The target is a tetratricopeptide repeat protein from Bacteroidota.

Target sequence: MTVEEFLNTLQLEHPPDHFPPLLRALWYEKKGDWNTAHRLVQTIHTPRACRIHAYLHRRNGDNENAAYWYQKARQPYPSVDPEKEWEILLAKLL

Starting nanobody, numbered sequentially along the chain: QVQLQESGGGLVQPGGSLRLSCAASGRTDSILATSWFRQAPGKEREFVATALWAIDLAFYADSVQGRFTVSRDNAKNTVYLQMNSLKPEDTAVYYCAIIDSANRRKPKRYWGQGTQVTVSS

Predicted structure:
Amino acid sequence: MTVEEFLNTLQLEHPPDHFPPLLRALWYEKKGDWNTAHRLVQTIHTPRACRIHAYLHRRNGDNENAAYWYQKARQPYPSVDPEKEWEILLAKLL
Amino acid sequence: QVQLQESGGGLVQPGGSLRLSCAASGRTDSILATSWFRQAPGKEREFVATALWAIDLAFYADSVQGRFTVSRDNAKNTVYLQMNSLKPEDTAVYYCAIIDSANRRKPKRYWGQGTQVTVSS
Repeated sequence: MTVEEFLNTLQLEHPPDHFPPLLRALWYEKKGDWNTAHRLVQTIHTPRACRIHAYLHRRNGDNENAAYWYQKARQPYPSVDPEKEWEILLAKLL
Repeated sequence: QVQLQESGGGLVQPGGSLRLSCAASGRTDSILATSWFRQAPGKEREFVATALWAIDLAFYADSVQGRFTVSRDNAKNTVYLQMNSLKPEDTAVYYCAIIDSANRRKPKRYWGQGTQVTVSS
């Protein structure tokens, strides 16, 4: 899936059914649905899922939980803005 | 609302270069991405390039990879498409577009009017 194809899905009410859970989580967070995004990732413990889980807590202002999940992801706490982090994560998942 | 105006099109010989500009006006503080598309006569509009707004990472169609480059000037709210090593098959009307997320639940795409690029001897 190209970045353009993904961005076009943001006009929809729901993400396409074939989106993997981590891509769906980024999709919901961009649309402002933090709770659905968090629910999708909270039981997945791969390093990338933990990084996205950390990002969600960072967006919610919960820096302690964010730090915990960045450590689980084996990633340093990012110095870039959350908007940049979302785009970096998207680029890795596409 | 966001309004887009392309410029810089024209007639150029094969192997030549052009730089297209896309000036954005209106509300520009919630842009997610900027894109270039093109449409040749009798064909469907096709993707050329997209740049993500925050990290300025660009993605290109295979047919233009290595020849075309996107850039932008945030102070001028202007996006550029540098087109090098132009070929007759690059002949098309080129459109800039953006995706705006002022309403996060309903991001919206806005299009410019288009600018003609003709590559011919």

All structures and binding effects described here are computed predictions, and none is a laboratory measurement.

## Step 1: A54Q/I55F/D56R/F59W

In the binder's CDR2, Ala54 and Ile55 lie against target Lys84 and Glu87, and both hydrogen-bond to Glu87 through the backbone. Binder Asp56 grazes that glutamate, while Phe59 rests on target Val3.

Predicted affinity falls sharply, and no reliable binding pose emerges. All four replacements are larger, so crowding is plausible, though none can be singled out.

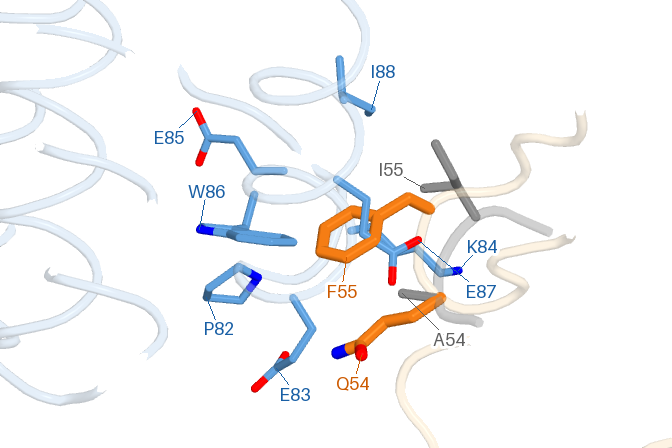
I55F and A54Q overlaid on the earlier pose near target Glu83, Lys84, Glu87 and Ile88, with old side chains gray, new ones orange and target residues blue. Dashes in these pictures mark polar contacts in a single prediction; the description keeps to bonds found in a majority of the models.

## Step 2: W53S/I99L

Binder Trp53 makes a backbone hydrogen bond to target Glu87, and Ile99 in CDR3 touches target Leu7.

Predicted binding is improved, making this the running best. Ser53 keeps the backbone bond, which needs no large ring. Leu99 reaches target Gln11 as well as Leu7, perhaps because leucine branches farther from the backbone and fits this helical surface better.

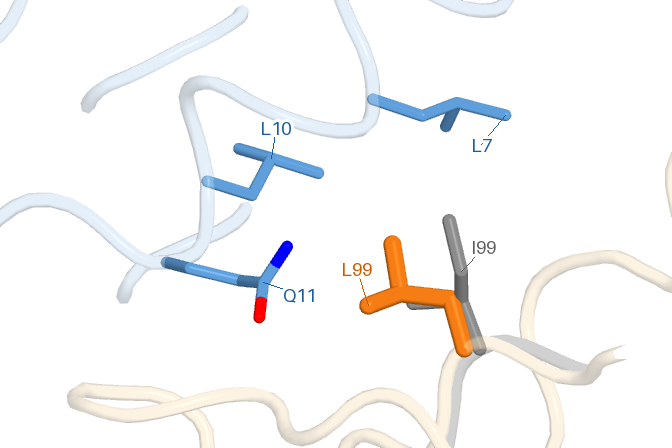
I99L beside target Leu7, Leu10 and Gln11.

## Step 3: L32I/T50I/R105L/P107R

Binder Leu32 sits against target Lys30, and Thr50 hydrogen-bonds to target Glu4. In CDR3, Arg105 has a backbone bond to target Lys31, and Pro107 touches target Leu10.

The variant has no dependable pose, and predicted affinity drops steeply. Isoleucine lacks the hydroxyl that Thr50 offers, and Arg107 would bring charge to a hydrophobic contact. Either could contribute.

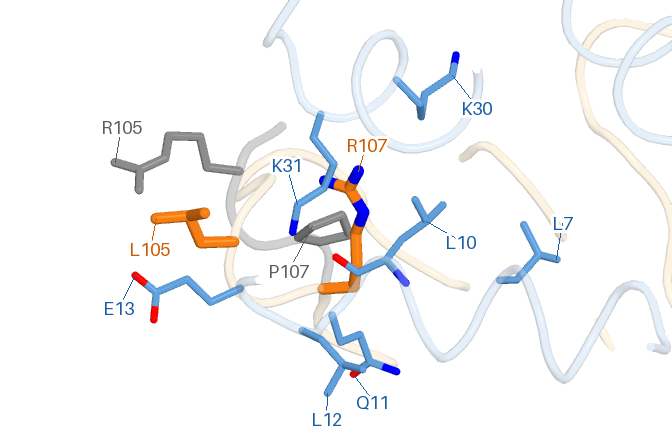
P107R and R105L overlaid on the earlier pose near target Leu10, Gln11, Lys30 and Lys31.

## Step 4: R104S/P107T

Binder Arg104 forms a salt bridge with target Glu29 and hydrogen-bonds to the backbone of Glu29 and Lys30, despite the like charge of nearby target Arg59. Binder Pro107 contacts target Leu10.

Predicted binding is reduced. Thr107 still meets Leu10, but Ser104 only rests against target Lys31. Serine is probably too short to replace arginine's polar links, although the second substitution may share the blame.

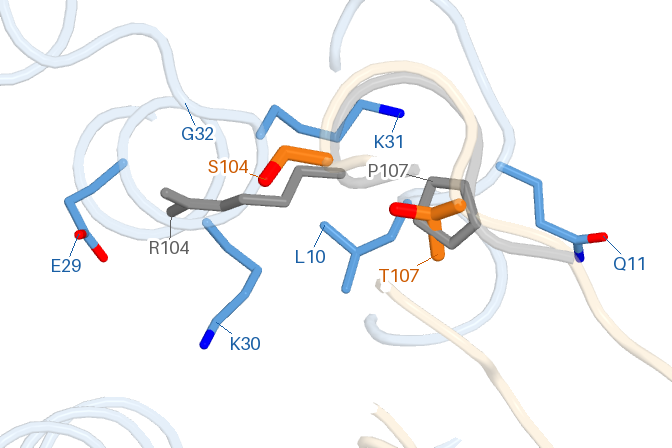
R104S and P107T near target Leu10, Glu29, Lys30 and Lys31.

## Step 5: S101T/P107I

Binder Ser101 has no lasting contact with the target, while Pro107 lies on target Leu10.

Predicted affinity rises, and both substitutions join the running best. Ile107 spans target Leu10 and Lys31, whereas Thr101 just brushes target Lys30. Binder Leu32 also gains target Leu7 and Trp86. Broader nonpolar packing, which can use the carbon stem of a lysine, seems to outweigh the backbone bonds lost at binder positions 53 and 105.

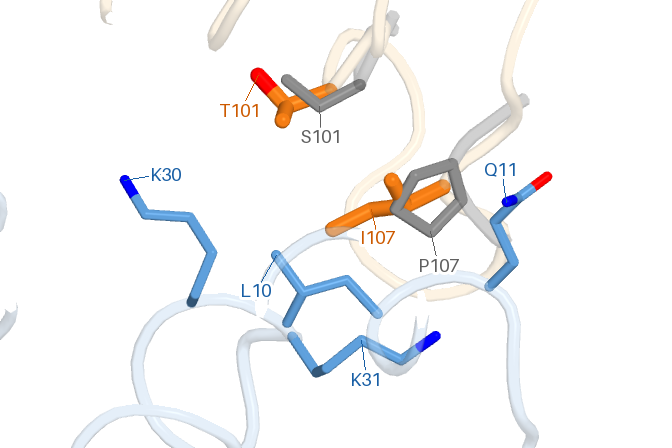
P107I and S101T with target Leu10, Gln11, Lys30 and Lys31.

## Step 6: S30G/A54S/L57K/R105P

Binder Ser30 and Leu57 make no stable target contacts. Ala54 lies against target Glu83, Lys84 and Glu87, and binder Arg105 now only skims target Lys31.

Predicted binding improves, and this becomes the running best. Ser54 adds a side-chain hydrogen bond to Glu87, and neighboring Ser53 engages it through both backbone and side chain. Pro105 packs against Lys31 and restores the backbone bond there. Gly30 and Lys57 stay clear of the target.

Small hydroxyls suit a carboxylate, and proline may steady CDR3, but their shares cannot be separated. The gain comes even though binder Arg104 loses its salt bridge.

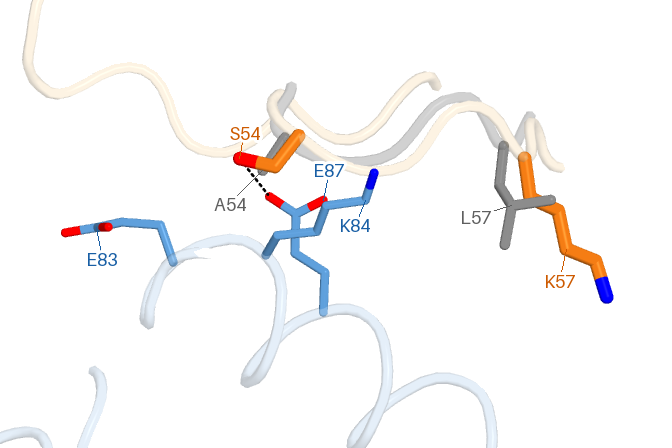
A54S and L57K near target Glu83, Lys84 and Glu87.

## Step 7: S54A/P105R/K106N/K108P

Binder Ser54 bonds to target Glu87, and Pro105 to target Lys31. Binder Lys106 has no persistent contact, and Lys108 lightly touches target Gln11.

Predicted binding is greatly reduced, with no convincing pose. The first two substitutions restore residues that earlier designs accommodated, so suspicion falls on the other two. Proline at 108 could distort the loop between binder Ile107 and Arg109, which both contact the target.

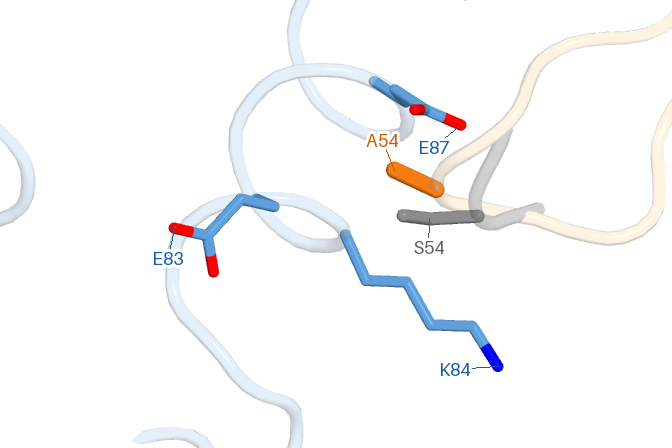
S54A overlaid on the earlier pose beside target Glu83, Lys84 and Glu87.

## Step 8: S53P/S54L/I55V/T101W

Binder Ser53, Ser54 and Ile55 all hydrogen-bond to target Glu87, while Thr101 sits at the edge of target Lys30.

Predicted affinity falls. Trp101 now leans on Lys30, and Leu54 and Val55 keep their backbone bonds. However, both serine hydroxyls are gone, and Pro53 has no backbone NH to donate. Binder Thr50 also loses its bond to target Glu4. The added packing apparently cannot make up for these losses.

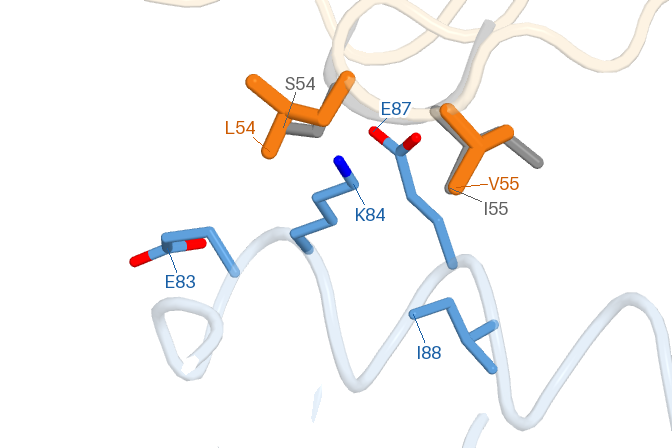
S54L and I55V against target Glu83, Lys84, Glu87 and Ile88.

## Step 9: S53W/S54A/T101S/P105R

These substitutions restore four starting residues. Binder Ser53 and Ser54 bond to target Glu87, Thr101 grazes target Lys30, and Pro105 holds target Lys31.

Predicted binding is essentially unchanged, and the running best stays. Trp53 and Arg105 make only glancing contact, but Ala54 keeps its backbone bond and binder Arg104 regains the salt bridge to target Glu29, which may compensate. The serine hydroxyls thus look dispensable. Tolerance of S54A/P105R here also strengthens the case against K106N/K108P in step 7.

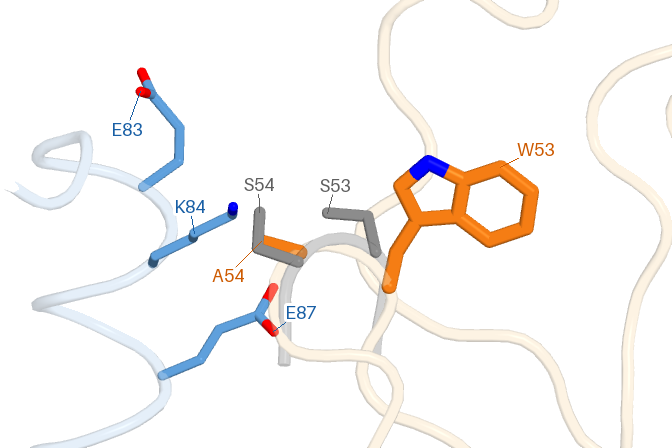
S54A and S53W beside target Glu83, Lys84 and Glu87.

## Step 10: L52Q/F59Y

Binder Leu52 touches target Val3, Leu7 and Glu87, and binder Phe59 shares the Val3 contact.

A large drop in predicted affinity follows. Tyr59 keeps Val3 and adds target Thr2, but Gln52 retains only Val3, and binder Ser53 loses its side-chain bond to Glu87. The likelier cause is a polar amide occupying a spot suited to leucine.

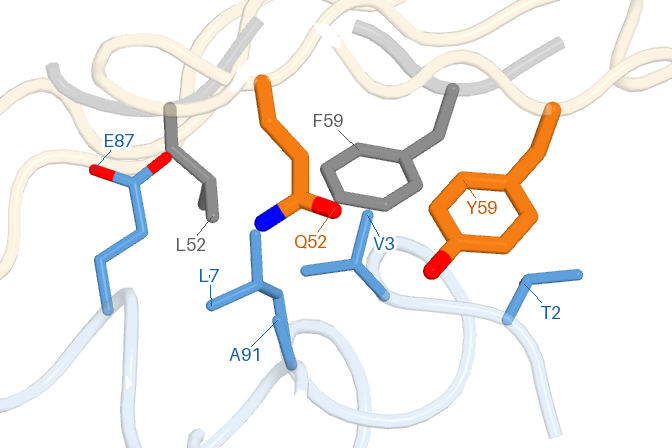
L52Q and F59Y near target Thr2, Val3, Leu7 and Glu87.

## Step 11: L32K/S35T

Binder Leu32 in CDR1 nestles among target Leu7, Lys30 and Trp86. Binder Ser35 is in marginal contact with target Glu4.

Predicted binding is strongly reduced. Lys32 forms salt bridges with target Glu83 and Glu87, and Thr35 hydrogen-bonds to Glu4. Yet the lysine gives up Leu7 and sits near the positive charge of Lys30. New salt bridges appear to be a poor exchange for hydrophobic packing here.

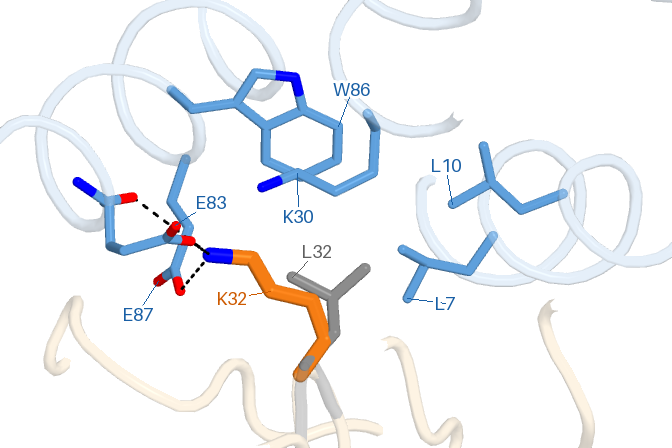
L32K among target Leu7, Lys30, Glu83, Trp86 and Glu87.

## Step 12: F59P/L99G/I107T/R109E

Binder Phe59, Leu99 and Ile107 together cover target Val3, Leu7 and Leu10. Binder Arg109 makes a salt bridge to target Glu4 and a backbone bond to Gln11.

Predicted affinity plunges, leaving no trustworthy pose. Three hydrophobic side chains shrink or vanish, and Glu109 would be expected to repel Glu4. Any of these could be costly.

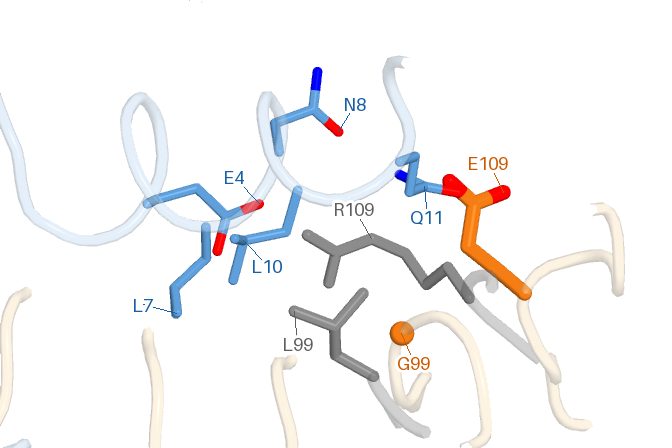
L99G and R109E overlaid on the earlier pose near target Glu4, Leu7, Leu10 and Gln11.

## Step 13: F59L/I107E

Binder Phe59 lies over target Val3, and Ile107 contacts target Leu10, Lys30 and Lys31.

No credible pose is found, and predicted binding is much reduced. The lysines might seem to invite a glutamate, but position 107 probably uses their carbon stems, and burying a carboxylate beside Leu10 would be unfavorable. F59L may add to the loss.

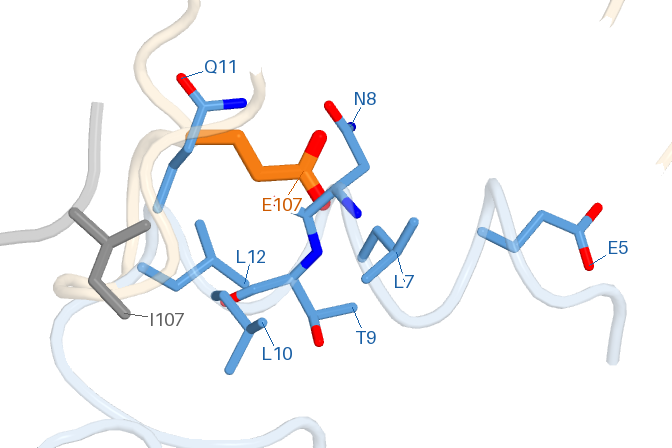
I107E overlaid on the earlier pose near target Leu7, Leu10 and Gln11.

## Step 14: L52F/I55S/T101V/R109A

Binder Leu52 packs against target Val3, Leu7 and Glu87, and Ile55 against target Lys84 and Glu87. Binder Thr101 brushes target Lys30, while Arg109 pairs with target Glu4.

Predicted affinity falls a long way, and the pose is uncertain. Alanine cannot form the salt bridge, serine offers less packing, and phenylalanine may be too bulky, but their effects are entangled.

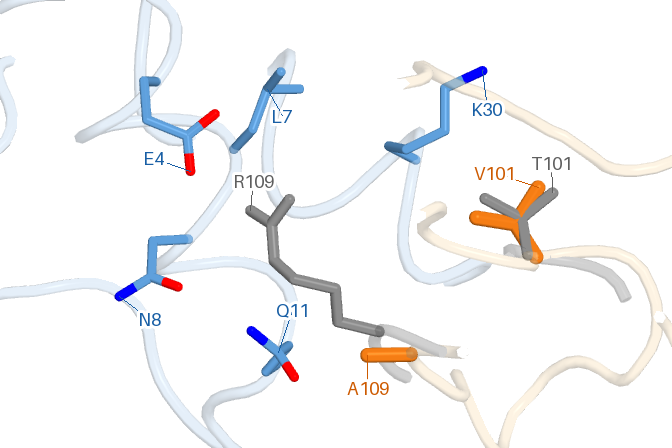
R109A and T101V overlaid on the earlier pose near target Glu4, Gln11 and Lys30.

## Step 15: L32S/R104V

Binder Leu32 contacts target Leu7, Lys30 and Trp86, and binder Arg104 hydrogen-bonds to the backbone of target Glu29 and Lys30.

The result is a severe loss of predicted affinity. Ser32 abandons all three partners and only grazes target Glu87. Val104 touches target Lys31 but has no side-chain hydrogen-bond donor. Both losses likely matter, consistent with steps 4 and 11.

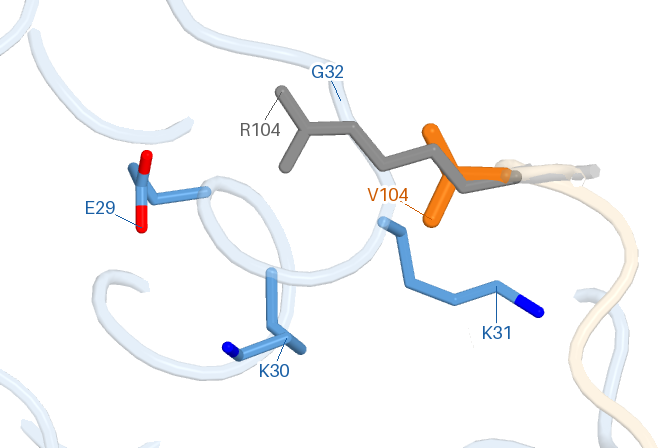
R104V beside target Glu29, Lys30, Lys31 and Gly32.

## Step 16: F59L/L99I

Binder Phe59 touches target Val3, while Leu99 now spans target Leu7, Leu10 and Gln11.

Predicted binding is reduced. Leu59 keeps Val3, but Ile99 reaches only Leu7, echoing step 2 in suggesting that leucine's shape fits better. Since F59L is compatible with a pose here, I107E looks like the main problem in step 13.

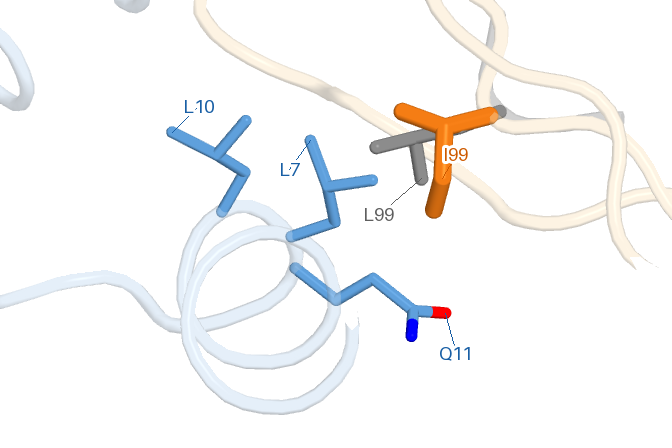
L99I beside target Leu7, Leu10 and Gln11.

## What the predictions favor

The best design overall comes from step 6. It carries S30G/W53S/A54S/L57K/S101T/I99L/R105P/P107I, with a confidently modelled interface and far higher predicted affinity than the start.

Final sequence: QVQLQESGGGLVQPGGSLRLSCAASGRTDGILATSWFRQAPGKEREFVATALSSIDKAFYADSVQGRFTVSRDNAKNTVYLQMNSLKPEDTAVYYCAILDTANRPKIKRYWGQGTQVTVSS

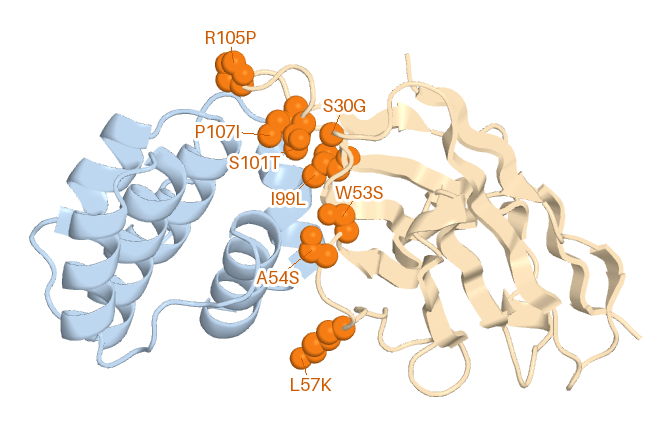
The final complex, with the target pale blue, the binder pale orange and side chains that differ from the start shown as orange spheres.

The predictions favor a hydrophobic core of binder Leu32, Leu52, Phe59, Leu99 and Ile107, covering target Val3, Leu7, Leu10, Trp86 and the stems of Lys30 and Lys31.

Polar contacts surround it. Target Glu4 takes a salt bridge from binder Arg109 and a hydrogen bond from Thr50, with framework Phe37 and Phe47 packed alongside. Target Glu87 is held by the backbone of binder residues 53 to 55, where serines at 53 and 54 fit well but appear optional. Binder position 104 favors arginine, long enough to bond to the backbone of target Glu29 and Lys30.

The changes to avoid, inferred from substitutions made in groups, are polar or charged side chains in the core, shortening Arg104 or Arg109, adding bulk throughout CDR2, and possibly proline at 108.